# Antibody Fv replacements at the surface of a D-alanyl carrier protein

Target, a D-alanyl carrier protein from Verrucomicrobiota (possibly a single domain): MSTSFSEKVLQLVASVAETDEVRTNLDLPLYDNQLFDSIRTVELMIRIEEEFGLKISPAEFERENWLTPRKIIADLERRLQVKV

Starting antibody Fv: VH: DVQLQESGPSLVKPSQTLSLTCSVTGDLIALDGWSWIRKFPGNRLEYMGYVDWDGNTYYNPSLKSRISITRDTSKNQYYLDLNSVTTEDTATYYCANLNDVYWGQGTLVTVSA VL: DIVLTQSPATLSVTPGNSVSLSCRASQSTGKNLHWYQQKSHESPRLLIKFASYRASGIPSRFSGSGSGTDFTLSINSVETEDFGMYFCQQRRGFTFTFGGGTKLEIK

Computed backbone of the complex, before any changes:
């Protein structure tokens, strides 16, 4: 069974945040709920590079784009379209 | 190329504050997180803490009453202050970025009367 | 705190032979376990991130495996430049900790 891009991203976000709530609440505030912080942000960046080949440096990072699972998916979709 | 360079005193007396500077070139410190790590005699490493791109800090609980990590984005530098040092704080101190890809060369600080 | 126990403390090897270095965690780290090399008079160098991903520029003779509490760094066909200290580090716990190190030395 192939897994959609958004499902793969949510699997990573759920793993980093240590909760499956991100799979059902795409508007869950990740930083305001202390599910993400700077070290978990770096962890997600690294795992995205390993999973998708997409390198995200801290210089390219804007926290506003990663506030929720929905925003993370949208940011990664945008970055992949720019690479294409 | 990102380069990190530690600077500060090589000798500090017990009970004083150890103050170190990490100067960063090749990247803006406002856009990454930055950490301090030390290596004791006998090859034991200790992660001391970091400051992130929002200015939030994390400190090793064993040091939390004594440690302060700050930054000055206009000088592209970040700092370690360790209060009330003892001879047990003698170590080589390293600065590094948060994912530990870039390291300074290290500076030996001896705490001795 | 998560305690990392590295074994052996010293490993003597003839260049060309292969070795494995062990890191055991007192609590699960998932895959949040990293390996560093430190040669004499040098800064630590990141070798392996997240248990198994080689850092940029690291030769393919280095590989990592494991998850949870038991981790291994493997070096196939050790070269003379590989001698030095090897440390594991975990970043799952609230306090980031290092193992005590394994010294890799010429036999």

The site centres on a helical stretch from Ser38 to Glu51, where hydrophobic Ile39, Val42 and Ile46 lie among the charged Arg40, Glu43, Arg47 and Glu50. Val16, Glu18, Asp37 and a loop carrying Lys55, Pro58 and Ala59 border it. Initially, the heavy chain covers Ser38 to Val42 and reaches Pro58 and Ala59, while the light chain meets Glu18, Ile39, Glu43, Ile46 and Glu50.

All structures and binding outcomes here are computed predictions, and none has been measured experimentally. Binder residues carry H: or L: for the heavy or light chain, and target residues have no prefix. Numbering is sequential along each chain. Each candidate is built on and compared with the template, the best design up to that point.

## CDR-H2 and CDR-H3

The first candidate changes H: aspartate 54 to asparagine and H: asparagine 99 to tyrosine, and it is a poorer predicted binder. In the template, H:Asp54 forms a salt bridge with Arg63 and H:Asn99 grazes Val42. The candidate cannot be placed reliably, so its contacts are unknown. Lost charge or added bulk could be responsible, and neither replacement is kept.

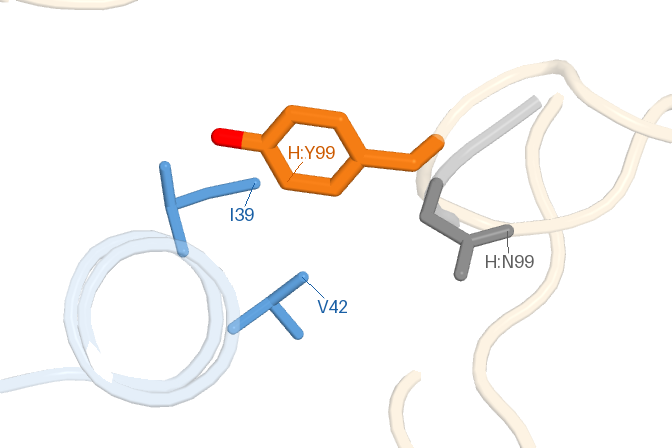
H: asparagine 99 to tyrosine beside Ile39 and Val42, with the old side chain gray, the new one orange and target residues blue. Dashes in these pictures mark polar contacts in a single prediction; the text follows the consensus of the predictions, so the two can differ.

Changing H: aspartate 100 to arginine leaves predicted affinity essentially unchanged. The aspartate has no stable partner, and the arginine only brushes Pro58. The binder shifts, gaining hydrogen bonds to Asp37 and Ser38 but losing the Arg63 salt bridge and some packing on Val42 and Ala59. These changes appear to cancel, and the template stands.

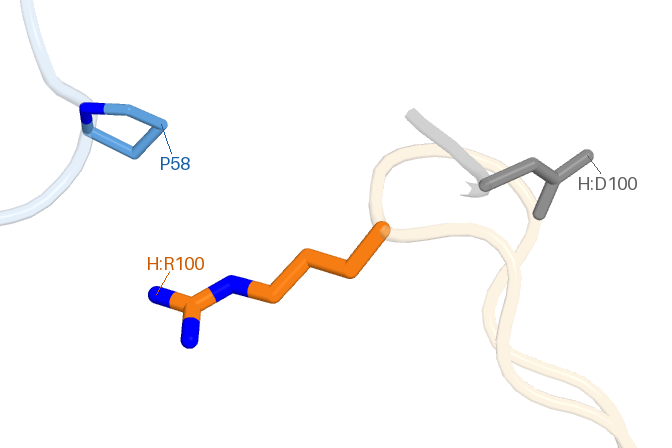
H: aspartate 100 to arginine, shown with Pro58.

## CDR-H1 and CDR-L1

With H: leucine 31 to serine and L: lysine 31 to threonine together, the modelled interface improves. H:Ser31 rests against Ala59 as the leucine did, so this contact does not seem to need a large side chain. L:Thr31 makes a hydrogen bond to Arg47, whereas the lysine had no lasting contact. L:Arg91 also trades packing on Ile39 for a backbone hydrogen bond to Arg40.

A neutral hydroxyl plausibly suits Arg47 better than another positive charge, although neither replacement is tested alone. Both enter the template.

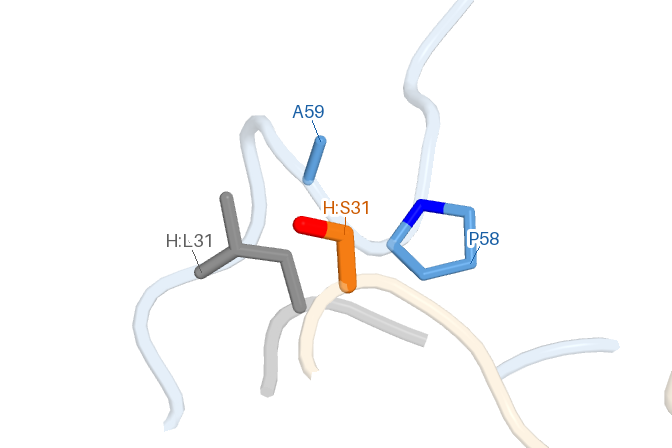
H: leucine 31 to serine, shown with Pro58 and Ala59.

The replacement of L: asparagine 32 to lysine is predicted to strengthen binding greatly. The asparagine offers a hydrogen bond to Glu43. The longer, charged lysine forms salt bridges with both Glu18 and Glu43, packs against them and Val16, and donates a hydrogen bond to the Val16 backbone. Elsewhere, L:Tyr53 gains contacts with Arg47 and Glu51.

An amine placed between carboxylates probably more than offsets the nearby positive charge of Arg40 and the loss of hydrogen bonds from H:Tyr50 and L:Arg91. L:Lys32 is carried forward.

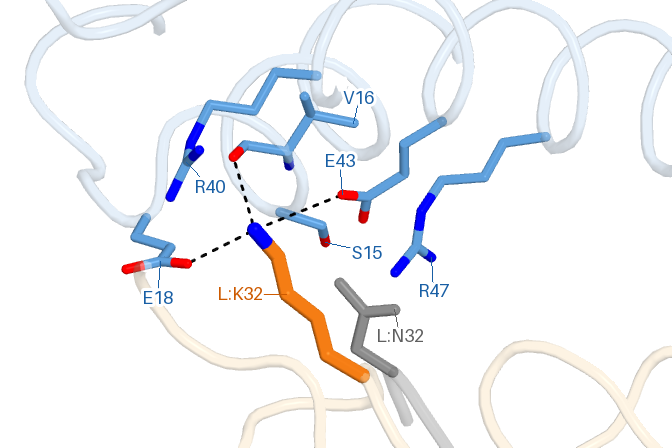
L: asparagine 32 to lysine among Ser15, Val16, Glu18, Arg40, Glu43 and Arg47.

## CDR-H2, CDR-H3 and CDR-L3

Combining H: aspartate 100 to arginine with L: arginine 92 to histidine gives a much poorer predicted binder. H:Arg100 skims Val42, Ile46 and Pro58, where the aspartate had no steady partner. L:His92, like the arginine before it, only just reaches Glu18. New hydrogen bonds appear elsewhere, but H:Trp53 loses its packing on Val42 and Pro58, and H:Leu98 its packing on Ile39. The heavy-chain replacement was neutral in an earlier template, which casts suspicion on the histidine without proving the case. The pair is discarded.

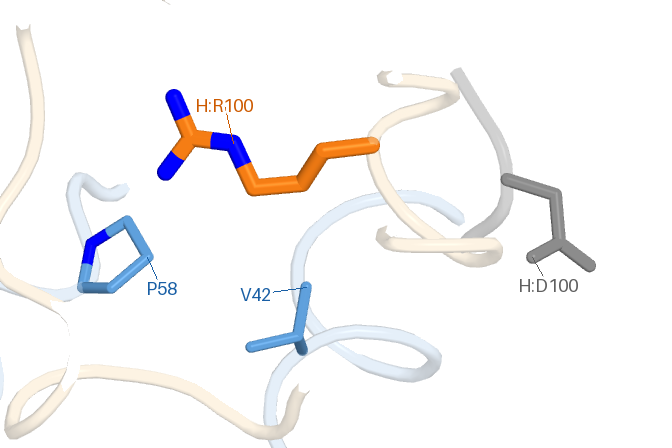
H: aspartate 100 to arginine near Val42 and Pro58, with the old binder laid onto the new pose.

When H: aspartate 52 to glutamate accompanies H: tyrosine 58 to leucine, predicted affinity decreases sharply. The glutamate preserves hydrogen bonding to Ser38, but its extra length brings a negative charge close to Asp37. The leucine loses the tyrosine's faint contact with Asp37. The binder moves, and H:Trp53 comes away from Thr41, Val42 and Pro58. Charge repulsion is a plausible cause, though the replacements cannot be separated, and neither is retained.

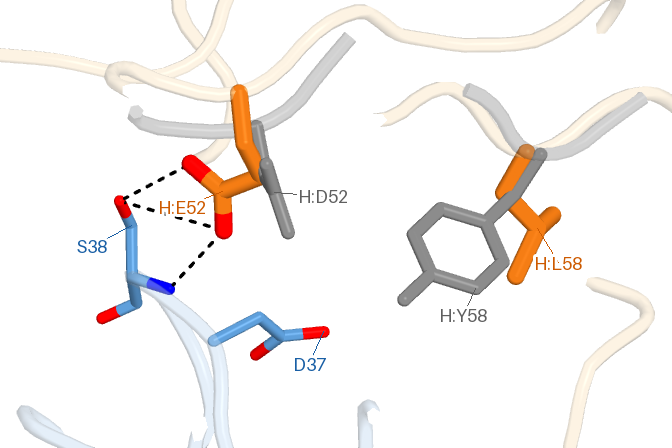
H: aspartate 52 to glutamate and H: tyrosine 58 to leucine near Asp37 and Ser38, with the old binder laid onto the new pose.

A candidate carrying only L: arginine 92 to histidine is predicted to bind far more weakly. The local contacts do not explain this, since the histidine packs and hydrogen-bonds with Glu18, which the arginine scarcely reaches. Farther away, L:Tyr53 loses its contacts with Arg47 and Glu51. A full positive charge near Glu18 may matter even without close contact. This replacement could by itself account for the earlier pair's result, and the arginine stays.

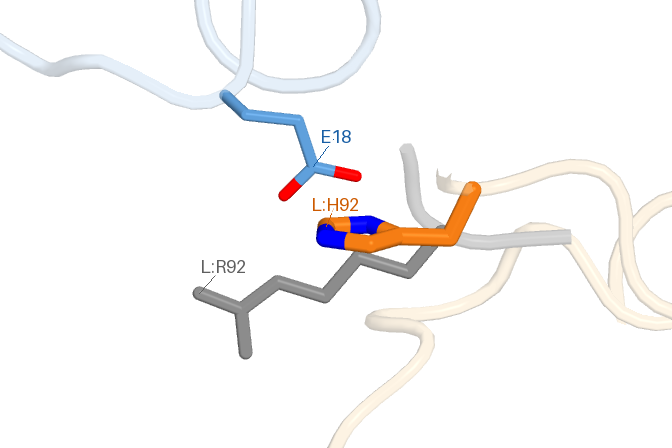
L: arginine 92 to histidine, shown with Glu18.

The modelled interface deteriorates markedly on changing L: phenylalanine 96 to tyrosine. The phenylalanine packs against Ile39, whereas the tyrosine only grazes Ile39 and Arg40, and L:Tyr53 again leaves Arg47. The added hydroxyl may be hard to accommodate against a hydrophobic side chain that offers it no hydrogen bond. The template keeps phenylalanine.

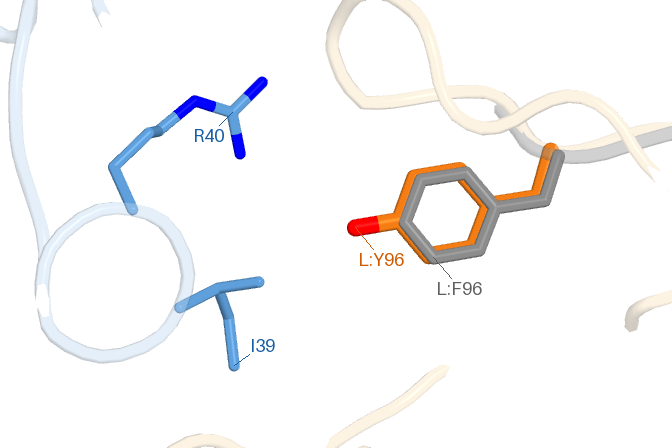
L: phenylalanine 96 to tyrosine beside Ile39 and Arg40.

Changing L: phenylalanine 94 to tryptophan makes little difference to predicted binding. The phenylalanine lies against Arg40, while the larger ring finds no consistent partner, and the backbone hydrogen bond from L:Gly93 to Arg40 disappears. These contacts therefore seem dispensable in this template, which remains unchanged.

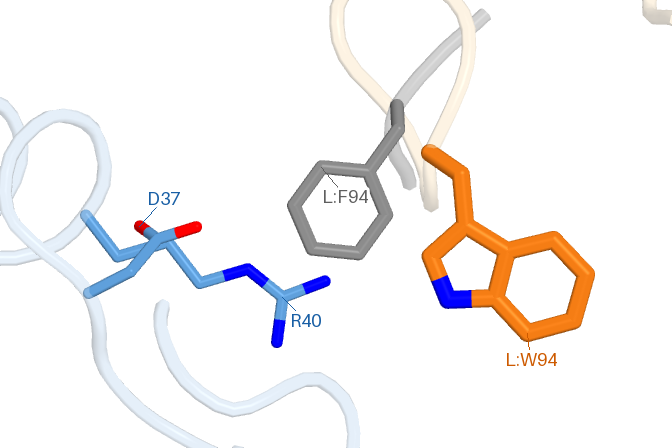
L: phenylalanine 94 to tryptophan, shown with Asp37 and Arg40.

## CDR-L2, CDR-H1 and neighbouring positions

The replacement of L: tyrosine 53 to isoleucine is predicted to weaken binding. Tyrosine lays its ring against Arg47 and Glu50 and hydrogen-bonds to Glu51. Isoleucine retains only the packing on Glu50, presumably because it is shorter and has no polar tip for this charged end of the helix. It is not adopted.

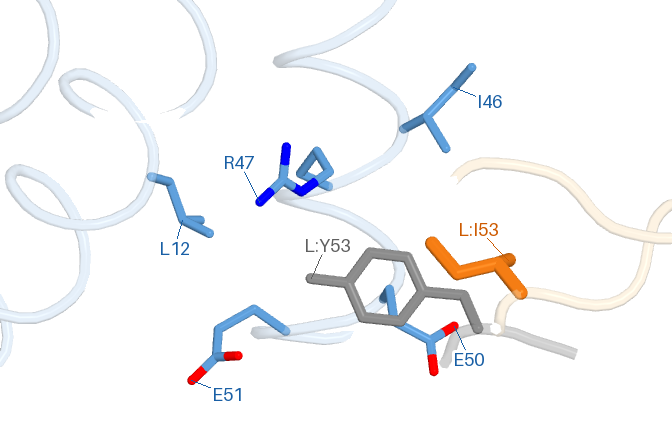
L: tyrosine 53 to isoleucine, shown with Leu12, Ile46, Arg47, Glu50 and Glu51.

The candidate with H: glycine 33 to isoleucine and L: threonine 29 to isoleucine is predicted to bind more tightly. Where glycine makes no stable contact, H:Ile33 packs on Ser38, Ile39 and Val42. Neither residue at L:29 engages the target. H:Leu98 gains packing on Val42 and L:Arg92 on Glu18, while L:Gly93 loses a hydrogen bond to Glu18 and L:Phe94 leaves Arg40.

Filling space over the hydrophobic patch is the likelier explanation, but an indirect effect of L:Ile29 cannot be excluded. Both replacements pass into the template.

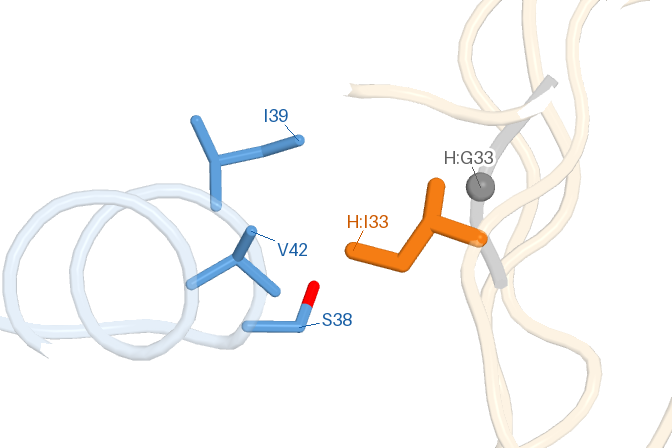
H: glycine 33 to isoleucine beside Ser38, Ile39 and Val42.

Predicted affinity decreases steeply with L: lysine 49 to asparagine, a framework replacement next to CDR-L2. The lysine packs on Ile46 and forms a salt bridge with Glu50. The short, neutral asparagine loses the bridge and hardly reaches Ile46. Both length and charge appear useful here, and the lysine remains.

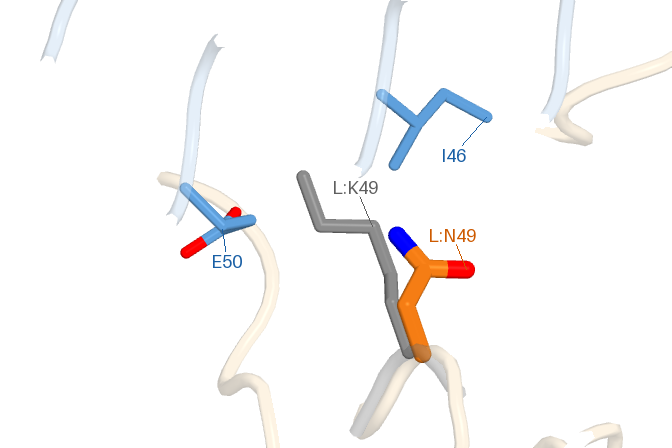
L: lysine 49 to asparagine, shown with Ile46 and Glu50.

Changing L: arginine 91 to histidine also yields a far poorer predicted binder. The arginine touches Arg40 only lightly, and the histidine has no steady target contact. H:Asp100 gains a salt bridge with Lys55, while L:Tyr53 loses its packing on Arg47. These changes do not readily explain so large an effect; the arginine may help to organise neighbouring loops. The candidate is set aside.

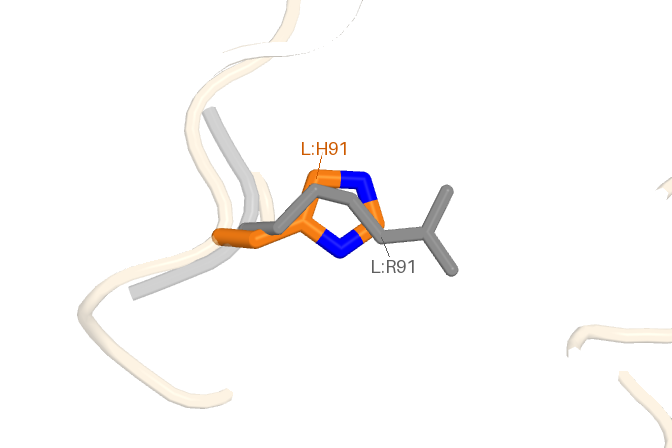
L: arginine 91 to histidine, with no target residue close enough to be drawn.

Pairing H: isoleucine 33 to tyrosine with L: lysine 49 to methionine is predicted to weaken binding severely. No dependable pose emerges. Tyrosine may be too large for the space that isoleucine fills over Ser38, Ile39 and Val42, and methionine cannot reproduce the lysine's salt bridge with Glu50. Either could be responsible, and both are dropped.

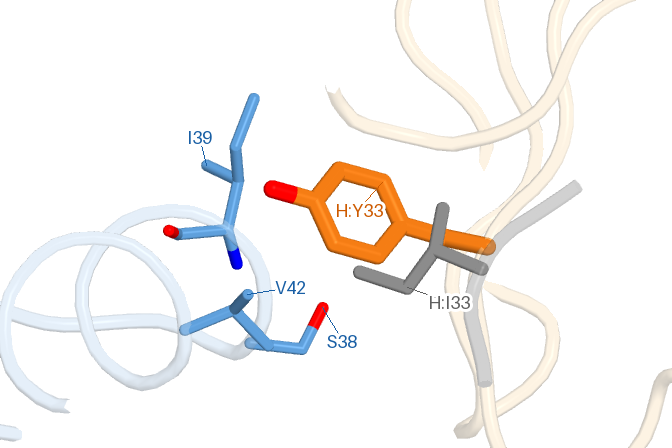
H: isoleucine 33 to tyrosine, shown with Ser38, Ile39 and Val42.

## CDR-L2 with CDR-L3

With L: tyrosine 53 to isoleucine and L: arginine 92 to histidine combined, the modelled interface deteriorates greatly. The isoleucine again keeps Glu50 but gives up Arg47 and Glu51. In this template, L:Arg92 forms a salt bridge with Glu18 and a backbone hydrogen bond to Arg40, whereas the histidine merely brushes Glu18. L:Lys32 also loses its hydrogen bond to Val16, and L:Lys49 its bridge to Glu50. The result agrees with each replacement's earlier effect alone, and the template holds.

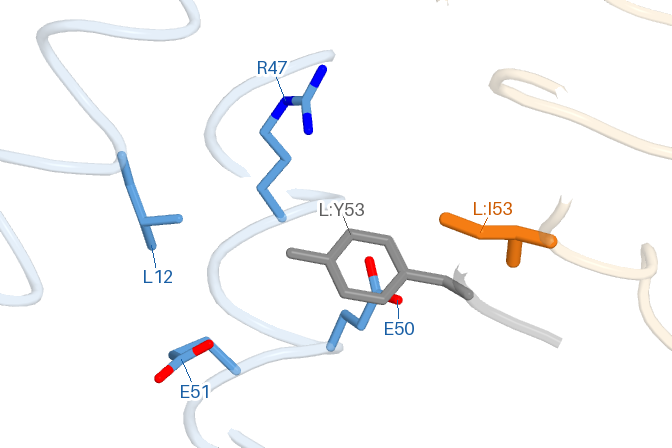
L: tyrosine 53 to isoleucine near Leu12, Arg47, Glu50 and Glu51.

A related candidate, with L: tyrosine 53 to isoleucine and L: arginine 92 to tyrosine, is predicted to bind much more weakly than the template. L:Tyr92 packs and hydrogen-bonds with Glu18 and keeps the backbone bond to Arg40, but cannot form a salt bridge. L:Ile53 contacts only Glu50, and the L:Lys49 bridge is lost again. As with histidine, a hydrogen bond to Glu18 seems no substitute for charge, although the isoleucine probably shares the cost. Neither is kept.

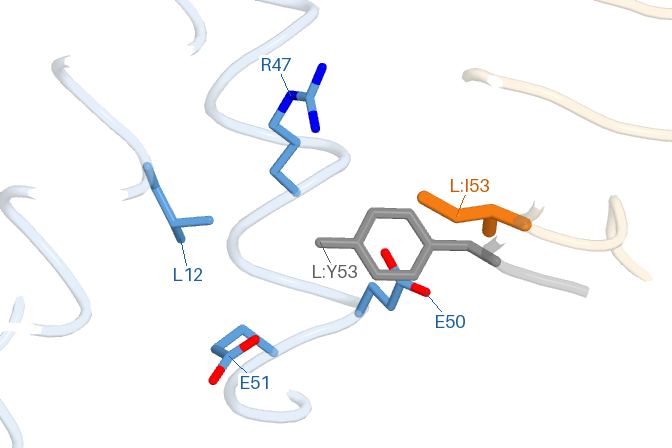
L: tyrosine 53 to isoleucine in the candidate with L:Tyr92, shown with Leu12, Arg47, Glu50 and Glu51.

## CDR-H2 at Ile39

On changing H: tyrosine 50 to methionine, predicted affinity increases. Both side chains pack on Ile39, so the visible gains lie elsewhere: H:Tyr58 now meets Ile39, H:Asn99 packs on Val42, and H:Asp100 forms a salt bridge with Lys55. L:Phe94 loses contact with Asp37. The slimmer, flexible methionine may let the heavy chain settle more closely on the helix. This candidate becomes the template.

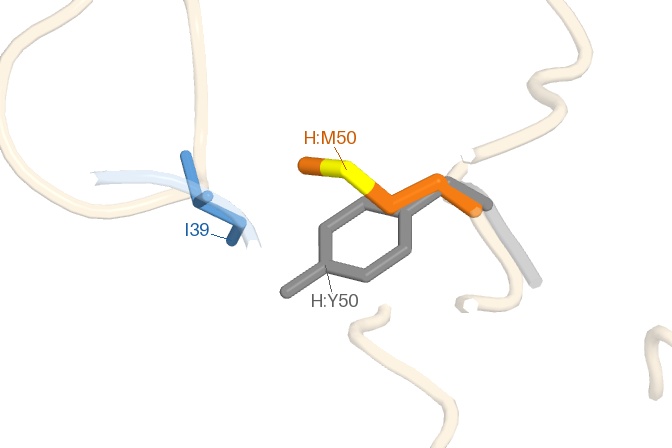
H: tyrosine 50 to methionine beside Ile39.

## The resulting interface

The best design overall carries H:Ser31, H:Ile33, H:Met50, L:Ile29, L:Thr31 and L:Lys32. It is a far better predicted binder than the starting Fv, and its interface is modelled with confidence.

Its sequence is: VH: DVQLQESGPSLVKPSQTLSLTCSVTGDLIASDIWSWIRKFPGNRLEYMGMVDWDGNTYYNPSLKSRISITRDTSKNQYYLDLNSVTTEDTATYYCANLNDVYWGQGTLVTVSA VL: DIVLTQSPATLSVTPGNSVSLSCRASQSIGTKLHWYQQKSHESPRLLIKFASYRASGIPSRFSGSGSGTDFTLSINSVETEDFGMYFCQQRRGFTFTFGGGTKLEIK

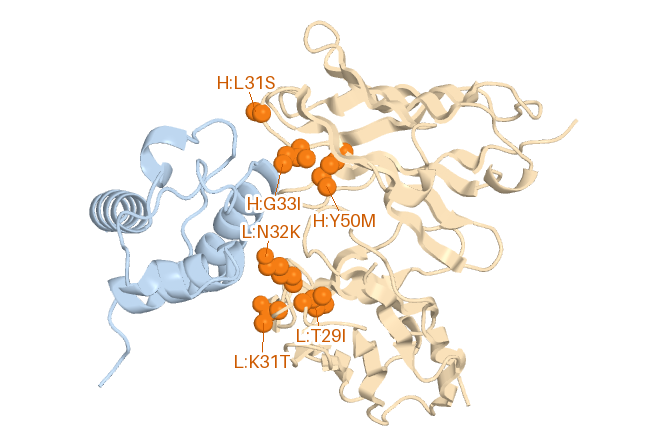
The whole final complex, with the target pale blue, the binder pale orange and side chains that differ from the start as orange spheres.

The predictions favor close hydrophobic packing over Ile39 and Val42, supplied by H:Ile33, H:Met50, H:Trp53, H:Leu98 and L:Phe96, with the short H:Asp52 hydrogen-bonding to Ser38. Around that patch they favor long, positive side chains facing the glutamates: L:Lys32 between Glu18 and Glu43, L:Arg92 at Glu18, and L:Lys49 across Ile46 to Glu50. Neutral, hydroxyl-bearing residues suit Arg47 and Glu51, especially the aromatic L:Tyr53. L:Arg91 is also preferred, despite its modest direct contact.

The predictions argue against removing the positive charge at L:49, L:91 or L:92, adding a hydroxyl at L:96, or putting isoleucine in place of the ring at L:53. Less certainly, since the evidence comes from paired replacements, they disfavor a bulky aromatic at H:33 and a longer acidic side chain at H:52, next to Asp37.